Researcher: A binder at this site has to handle a helix where small alanines sit among long, charged side chains, next to a loop with exposed backbone groups. Covering polar groups costs them their water, so they need suitable partners in return. The target is a HIT domain-containing protein from Micromonosporaceae, possibly one domain of it, and the design is a 66-residue minibinder.

Target sequence: MEWTTWPDDWADKKSGRDCVLCTFVREEDPAWGLRIYTGQVANGYLSVRGQIPGYCWVIWRDGHVCEPTEVAPADAQRFFEDLMAVGRAVEGLLAPAKMNYSVLGNSVPHLHGHVVPRPHRDPAPGGPIPWAHLDDGRQPVAEVERMAARLRSCFPAREP

Starting binder: MIDLEKTFFDVLDFLYKYPDPEKNPEEWKLALKIMELLIKEAKKRKDNKSYNMVKNTYDYRLERAR

Structure prediction before any mutation:
């Protein structure tokens, strides 16, 4: 078994220089994901990518942090409340066989969570979902837009 | 009485045909206006689910049209 090193730019990614998720929460790119939830400290996005309908990211919104332990305990709690809010909406809408929640950050260290509804017909039942099923390909835009609208119905809107 | 959910999804289907607000400003203006009317009607009916769906989508779409 050969061990290797993190990418040469890992220190830059951890510091927030050229952080793609810092940029994404400010500029948002619907080719990658549609915002469905604006939470207490994080935004929720429905992925346009991958093969698993309902896959969402919950991304820390204000500034750049890499670990939930880098913020005040109350804000870490709010981050996980935001993660669970998206999870409840996805679970309620899709009634999947199982929900998966992950806080990783091994490619982009900016604090974010993955919300994965595992379907009843699943590519890898009993194990973690292979990354390719979350990242490879693009879902039909009209179907993603309709699902995003239905997920948005689960969250209180701001008064006009 | 208008079916709020059906009308809303008809508006989304319409906008799918016109994805670029800069190339299709009048189509976007019409769609956003219809959503505004749906928001008012949902609030009047106290239909919280439709209100949340349309208002949250409207705010998202308005931000993209800027």
């Amino acid at each position: 078994m050969e061990w290797t090193t993190w990418p040469d730019d890992w220190a830059d990614k951890k510091s927030g220089r050229d952080c793609v998720l810092c940029t994404f929460v400010r500029e948002e790119d619907p080719a990658w994901g549609l915002r469905i939830y604006t939470g207490q400290v994080a935004n929720g996005y429905l992925s346009v990518r991958g093969q698993i309908p309902g896959y969402c990211w919950v991304i820390w919104r204000d500034g750049h942090v890499c670990e939930p332990t880098e913020v005040a305990p109350a804000d870490a709690q709010r981050f996980f409340e935001d993660l669970m809010a998206v999870g409840r909406a996805v679970e309620g809408l899709l009634a999947p066989a199982k929900m998966n929640y992950s806080v990783l950050g091994n490619s982009v260290p900016h604090l974010h969570g993955h919300v994965v509804p595992r379907p009843h017909r699943d590519p890898a039942p009993g194990g973690p979902i292979p990354w390719a099923h979350l990242d490879d390909g693009r879902q039909p835009v009209a179907e993603v837009e309709r699902m995003a609208a239905r997920l948005r119905s689960c969250f209180p809107a701001r008064e006009p | 009485m208008i079916d709020l959910e059906k009308t809303f999804f008809d508006v989304l289907d319409f906008l799918y045909k016109y994805p670029d607000p800069e190339k299709n400003p009048e189509e976007w203006k019409l769609a956003l206006k219809i959503m505004e009317l749906l928001i008012k009607e949902a609030k009047k009916r106290k239909d919280n689910k439709s209100y949340n769906m349309v208002k949250n989508t409207y705010d998202y779409r308005l931000e993209r049209a800027r």

Modeller: All structures and binding effects here are computed rather than measured. Binder helix 1 lies along the target helix, with F9 against target R146, A149 and R150, while E5 and D13 form salt bridges to those arginines. Binder helix 3 meets the following loop, where N52 and N56 hydrogen-bond to the target backbone. Each variant is made from the best design so far, the incumbent, and compared with it.

Researcher: If R61Y were made in binder helix 3, would binding suffer?

Modeller: No, predicted binding improves. The salt bridge from R61 to target E145 becomes a hydrogen bond from tyrosine, while binder N52 loses its bond to the backbone of target F155. The stiffer tyrosine may give up less freedom on engaging the glutamate. R61Y is carried forward.

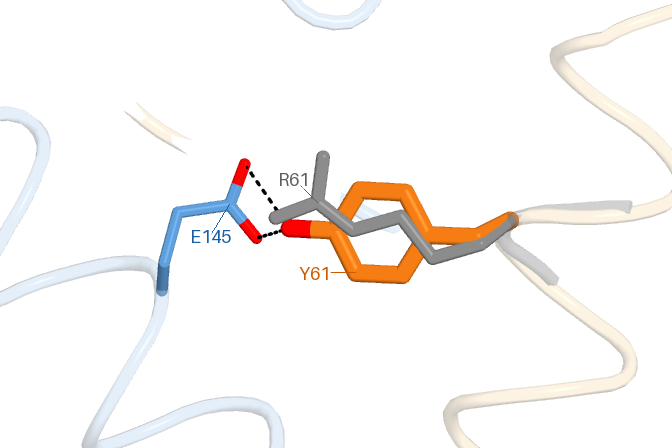
R61Y beside target E145, with the old side chain gray, the new one orange and target residues blue. Here and below, any dashes link polar atoms that lie close in one sampled model; the text goes by what most predictions agree on, which may be fewer bonds.

Researcher: How does N52D/Y61S affect the thermodynamic favourability of binding?

Modeller: It drops steeply in the prediction, and no reliable pose emerges. In the incumbent, N52 rests against target S153, F155 and P156 and bonds to the backbone of A157. Aspartate would bring a charge into that snug spot, and serine at 61 is probably too short to reach target E145. Either could be responsible.

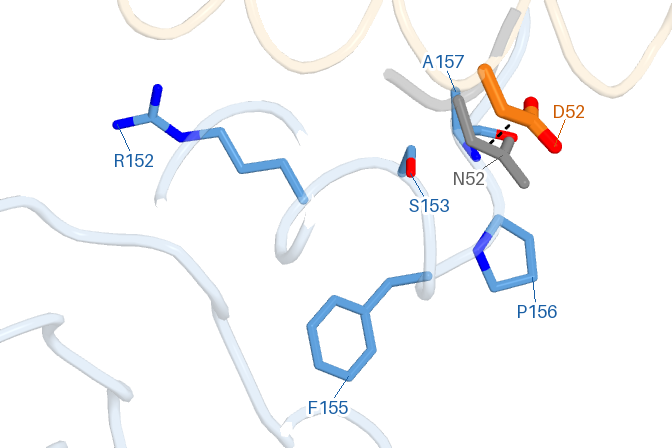
N52D with target R152, S153, F155, P156 and A157.

Researcher: Would one anticipate F9Y/N56I to bind less well than the incumbent?

Modeller: Yes, far weaker binding is anticipated, with no dependable placement of the binder. F9 lies over target A149 between R146 and R150, where an added hydroxyl might lack a partner. Binder N56 bonds to the backbone of target R152 and F155, which an isoleucine side chain cannot do.

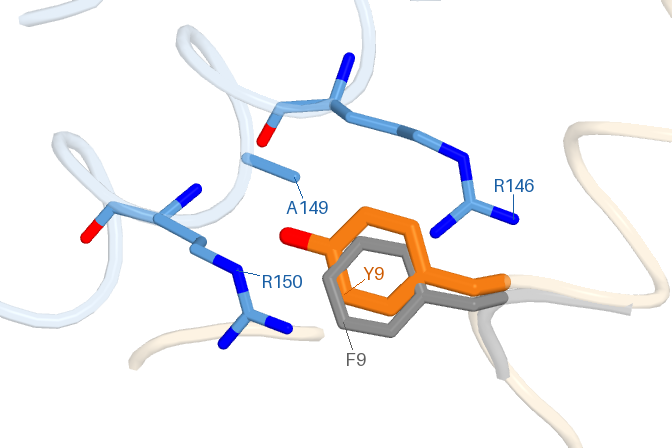
F9Y overlaid on the earlier pose, with target R146, A149 and R150.

Researcher: Evaluate the effect of T57L/Y60W, both in helix 3, on affinity.

Modeller: Predicted affinity decreases sharply, and the pose becomes uncertain. In the incumbent, T57 only grazes target A149 and R152, while Y60 lies against target L34, R35 and R152. Both replacements add bulk, so crowding is a plausible cause, though their effects cannot be separated.

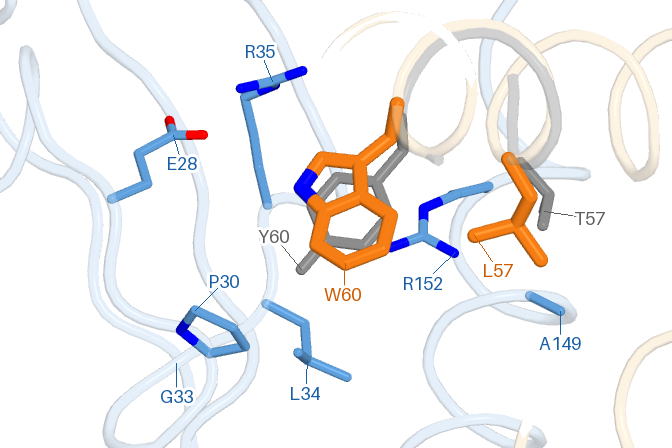
T57L/Y60W overlaid on the earlier pose, near target L34, R35, A149 and R152.

Researcher: Is the Y16E variant predicted to bind more strongly?

Modeller: No, predicted binding is comparable. In the incumbent's helix 1, Y16 touches target A142, E145 and R146 and bonds to the backbone of R146. Glutamate keeps only the A142 contact, which suggests that the ring's other interactions bring little net benefit. The incumbent stays.

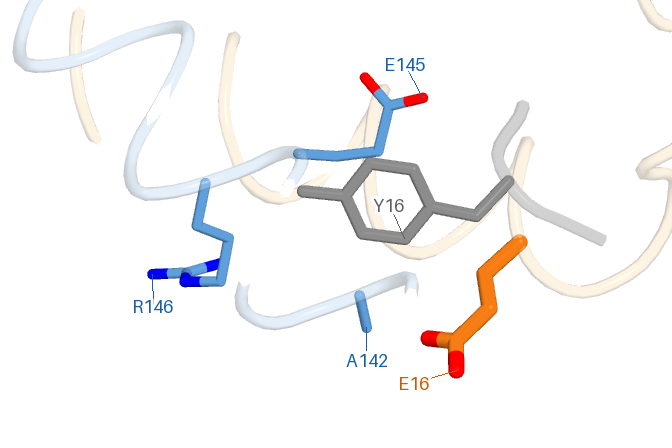
Y16E with target A142, E145 and R146.

Researcher: Would binding suffer if E5D/K49F were made?

Modeller: Yes, it is predicted to suffer badly, leaving no trustworthy pose. Aspartate keeps the charge of E5 but is one methylene shorter, which may strain the salt bridge to target R150. In helix 3, K49 leans on target S153, and a rigid, nonpolar ring may suit that small polar neighbour less well than a flexible lysine.

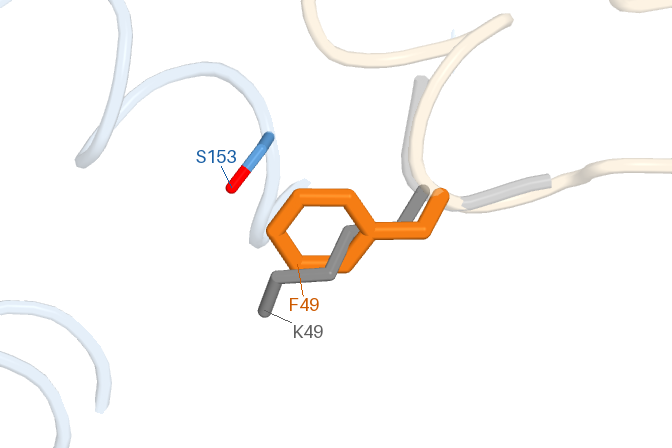
K49F overlaid on the earlier pose, beside target S153.

Researcher: What happens to the favourability of binding with Y51F/N56E?

Modeller: Computed favourability goes far down, and the binder finds no convincing position. Y51 contacts target A157, and phenylalanine keeps its ring. Glutamate at 56 is longer than asparagine and cannot donate hydrogen bonds to the target backbone. That makes N56E the likelier culprit on chemical grounds, although it is not isolated here.

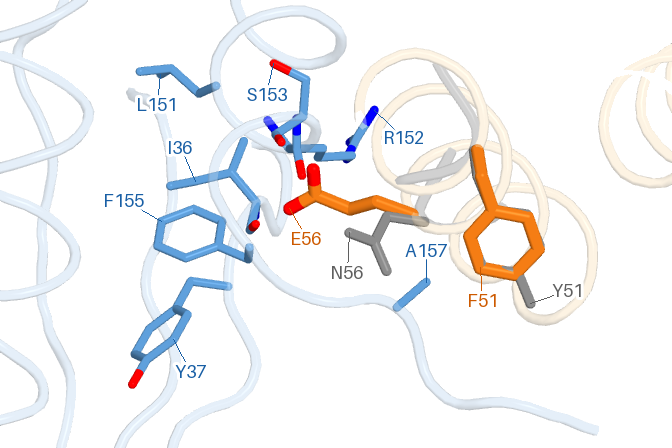
Y51F/N56E overlaid on the earlier pose, near target R152, S153, F155 and A157.

Researcher: Should one expect E5H/D13E to bind less well than the incumbent?

Modeller: Yes, much weaker binding is expected, without a settled pose. Both acidic partners on helix 1 change at once. A mostly neutral histidine at 5 would attract target R150 less, and glutamate at 13 keeps the charge facing target R146 but may carry it too far out.

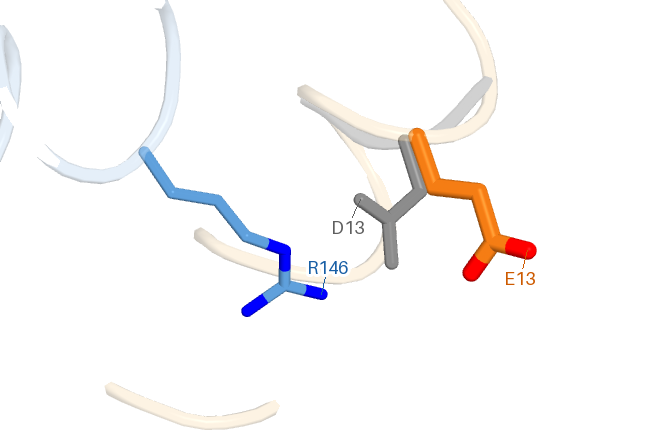
D13E overlaid on the earlier pose, beside target R146.

Researcher: Assess what Y16I/K43R does to affinity.

Modeller: Modelled affinity increases. I16 sits against target V141, A142 and E145, trading tyrosine's interactions with R146 for contact with the valine. A compact hydrocarbon plausibly suits that small nonpolar patch. In binder helix 2, R43 keeps the salt bridge that lysine makes to target E159. Neither replacement can be credited alone, and both enter the incumbent.

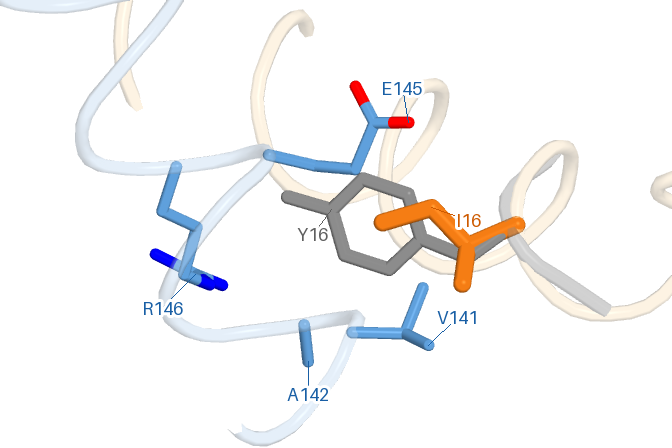
Y16I with target V141, A142, E145 and R146.

Researcher: Is N52D/T57V predicted to bind more strongly?

Modeller: No, it is predicted to bind far more weakly, with its placement unresolved. In this incumbent, T57 hydrogen-bonds to target R152, and valine has a similar shape but no hydroxyl. N52D again removes the amide that bonds to the backbone of target A157, so two polar interactions are at risk together.

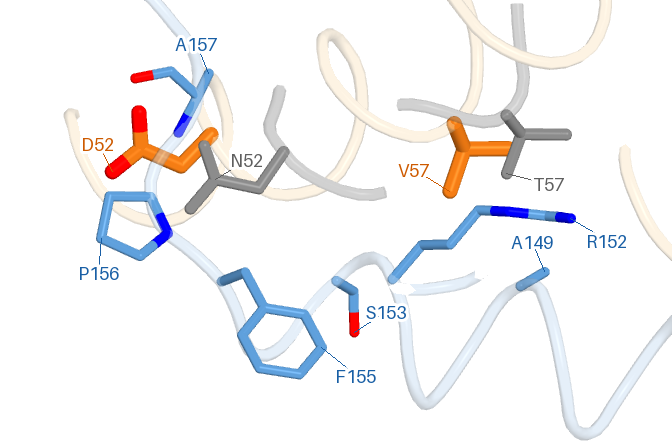
N52D/T57V with target A149, R152, S153, F155, P156 and A157.

Researcher: If L12R/R43F were made, would binding be harmed?

Modeller: Yes, severely in the prediction, which yields no credible pose. L12 in helix 1 rests against target E145. Arginine might pair with that glutamate, but it would also bring positive charge near target R146. Meanwhile, phenylalanine at 43 cannot keep the salt bridge to target E159. Either change may contribute.

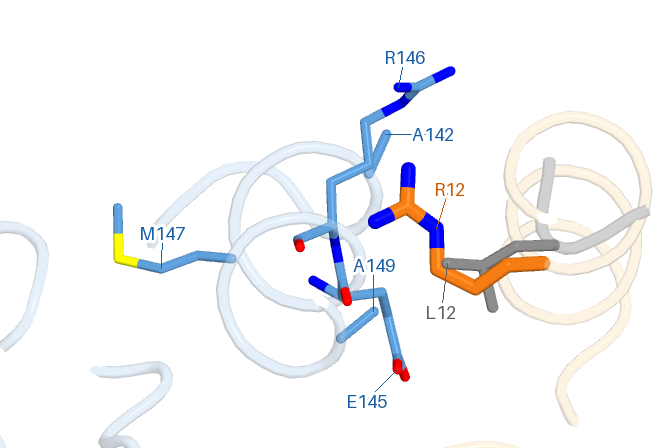
L12R overlaid on the earlier pose, near target A142, E145, R146 and A149.

Researcher: How is the thermodynamic favourability of binding affected by D13L?

Modeller: It is computed to fall a long way, and the bound arrangement becomes doubtful. This single replacement removes the carboxylate paired with target R146. Leucine generally suits a helix well but offers the arginine no countercharge, so the salt bridge looks important.

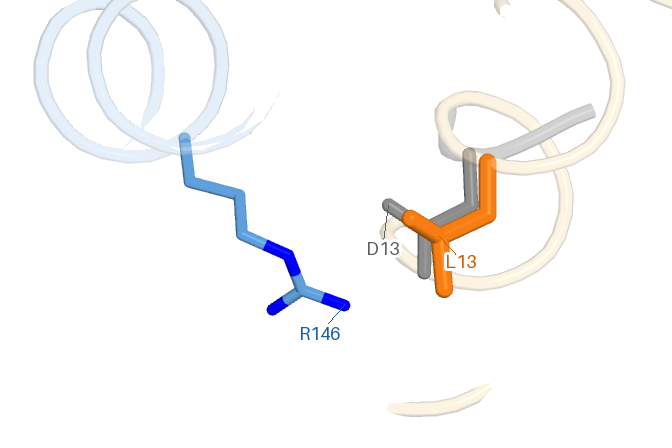
D13L overlaid on the earlier pose, beside target R146.

Researcher: Would one anticipate weaker binding from M53K/Y61R?

Modeller: Yes, a large loss is anticipated, with no firm pose. M53 in helix 3 covers target A149 and S153, and lysine would put a positive charge there, near target R150 and R152. Y61R also undoes the earlier gain opposite target E145, so the loss cannot be assigned to lysine alone.

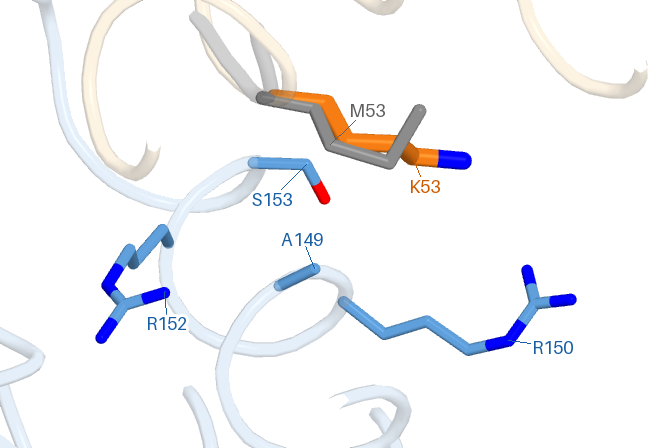
M53K overlaid on the earlier pose, with target A149, R150, R152 and S153.

Researcher: Evaluate the effect of N56D/Y60F on affinity.

Modeller: Predicted affinity decreases greatly, and the binder adopts a different pose. D56 merely brushes target P140, instead of bonding to the backbone of R152 and F155. F60 lies against target Q51, P53 and P140, away from tyrosine's place on L34, R35 and R152. Losing the amide, the hydroxyl or both may undermine the original arrangement.

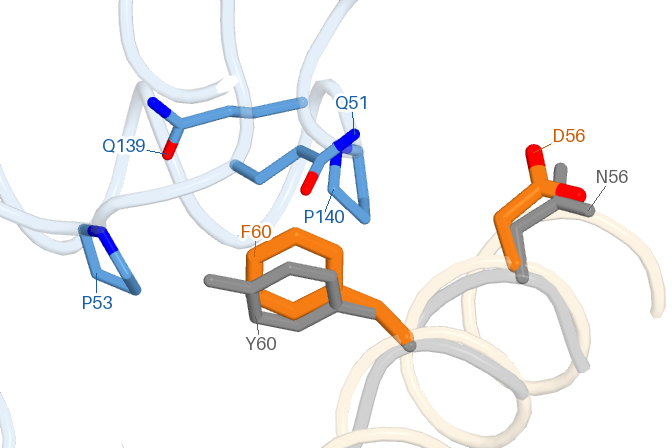
N56D/Y60F with the old binder overlaid on the new pose, near target Q51, P53, Q139 and P140.

Researcher: Is the F8L/E22K variant predicted to bind more strongly?

Modeller: Yes, stronger binding is predicted, and both replacements are kept. The contacts do not explain it. In helix 1, L8 only skims target A149, which F8 rests against, and binder F9 also loses contact with that alanine. Position 22, in a binder loop, has no lasting target contact before or after.

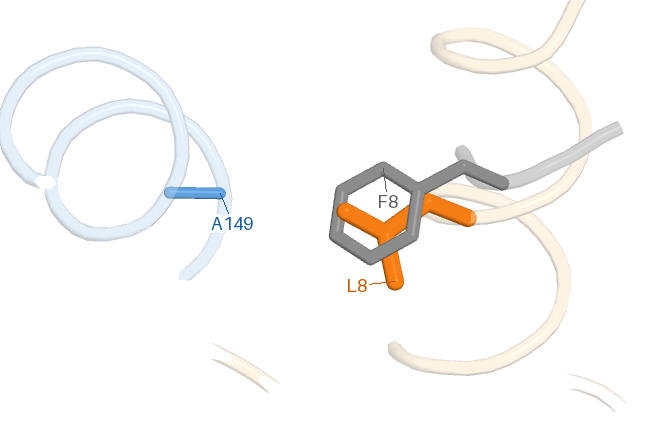
F8L beside target A149.

Researcher: If N52D were made by itself, would binding suffer?

Modeller: Yes, predicted binding suffers heavily, so asparagine stays. D52 makes only glancing contact with target S153 and A157, losing the backbone hydrogen bond and the packing against F155 and P156. The two side chains are nearly the same size, which points to the added charge or the missing donor. This replacement could also account for the losses in both earlier pairs containing it.

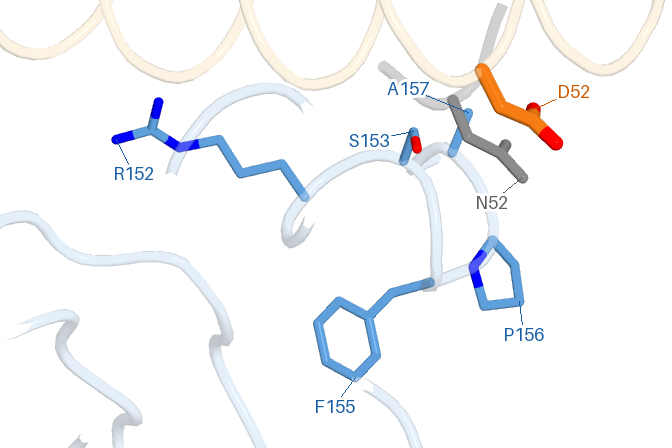
N52D with target R152, S153, F155, P156 and A157.

Researcher: Which design ranks best overall?

Modeller: The one carrying F8L/Y16I/E22K/K43R/R61Y. It is predicted to bind far better than the start, and its interface is modelled with confidence.

Final binder: MIDLEKTLFDVLDFLIKYPDPKKNPEEWKLALKIMELLIKEARKRKDNKSYNMVKNTYDYYLERAR

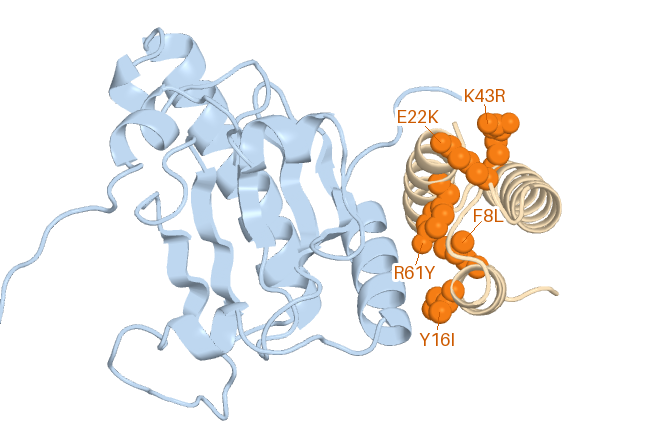
The final complex, with the target pale blue, the binder pale orange and side chains that differ from the start as orange spheres.

Researcher: What does this target want from a binder?

Modeller: The predictions favour neutral amides at binder positions 52 and 56 for the target backbone, and acids at 13 and 5 for target R146 and R150. The evidence is clearest for N52 and D13, since N56 and E5 change only in pairs. They also favour tyrosine over arginine at 61, facing target E145.

Around these, the best design keeps nonpolar F9, L12 and M53 on the target helix, T57 bonded to target R152, and Y60 against target L34 and R35, though none is examined alone. Binder position 16 is more tolerant, accepting glutamate and, alongside K43R, isoleucine. The predictions argue against a negative charge at 52 or loss of the acid at 13 and, less directly, against new charges at 12, 53 or 56 and extra bulk at 57 and 60.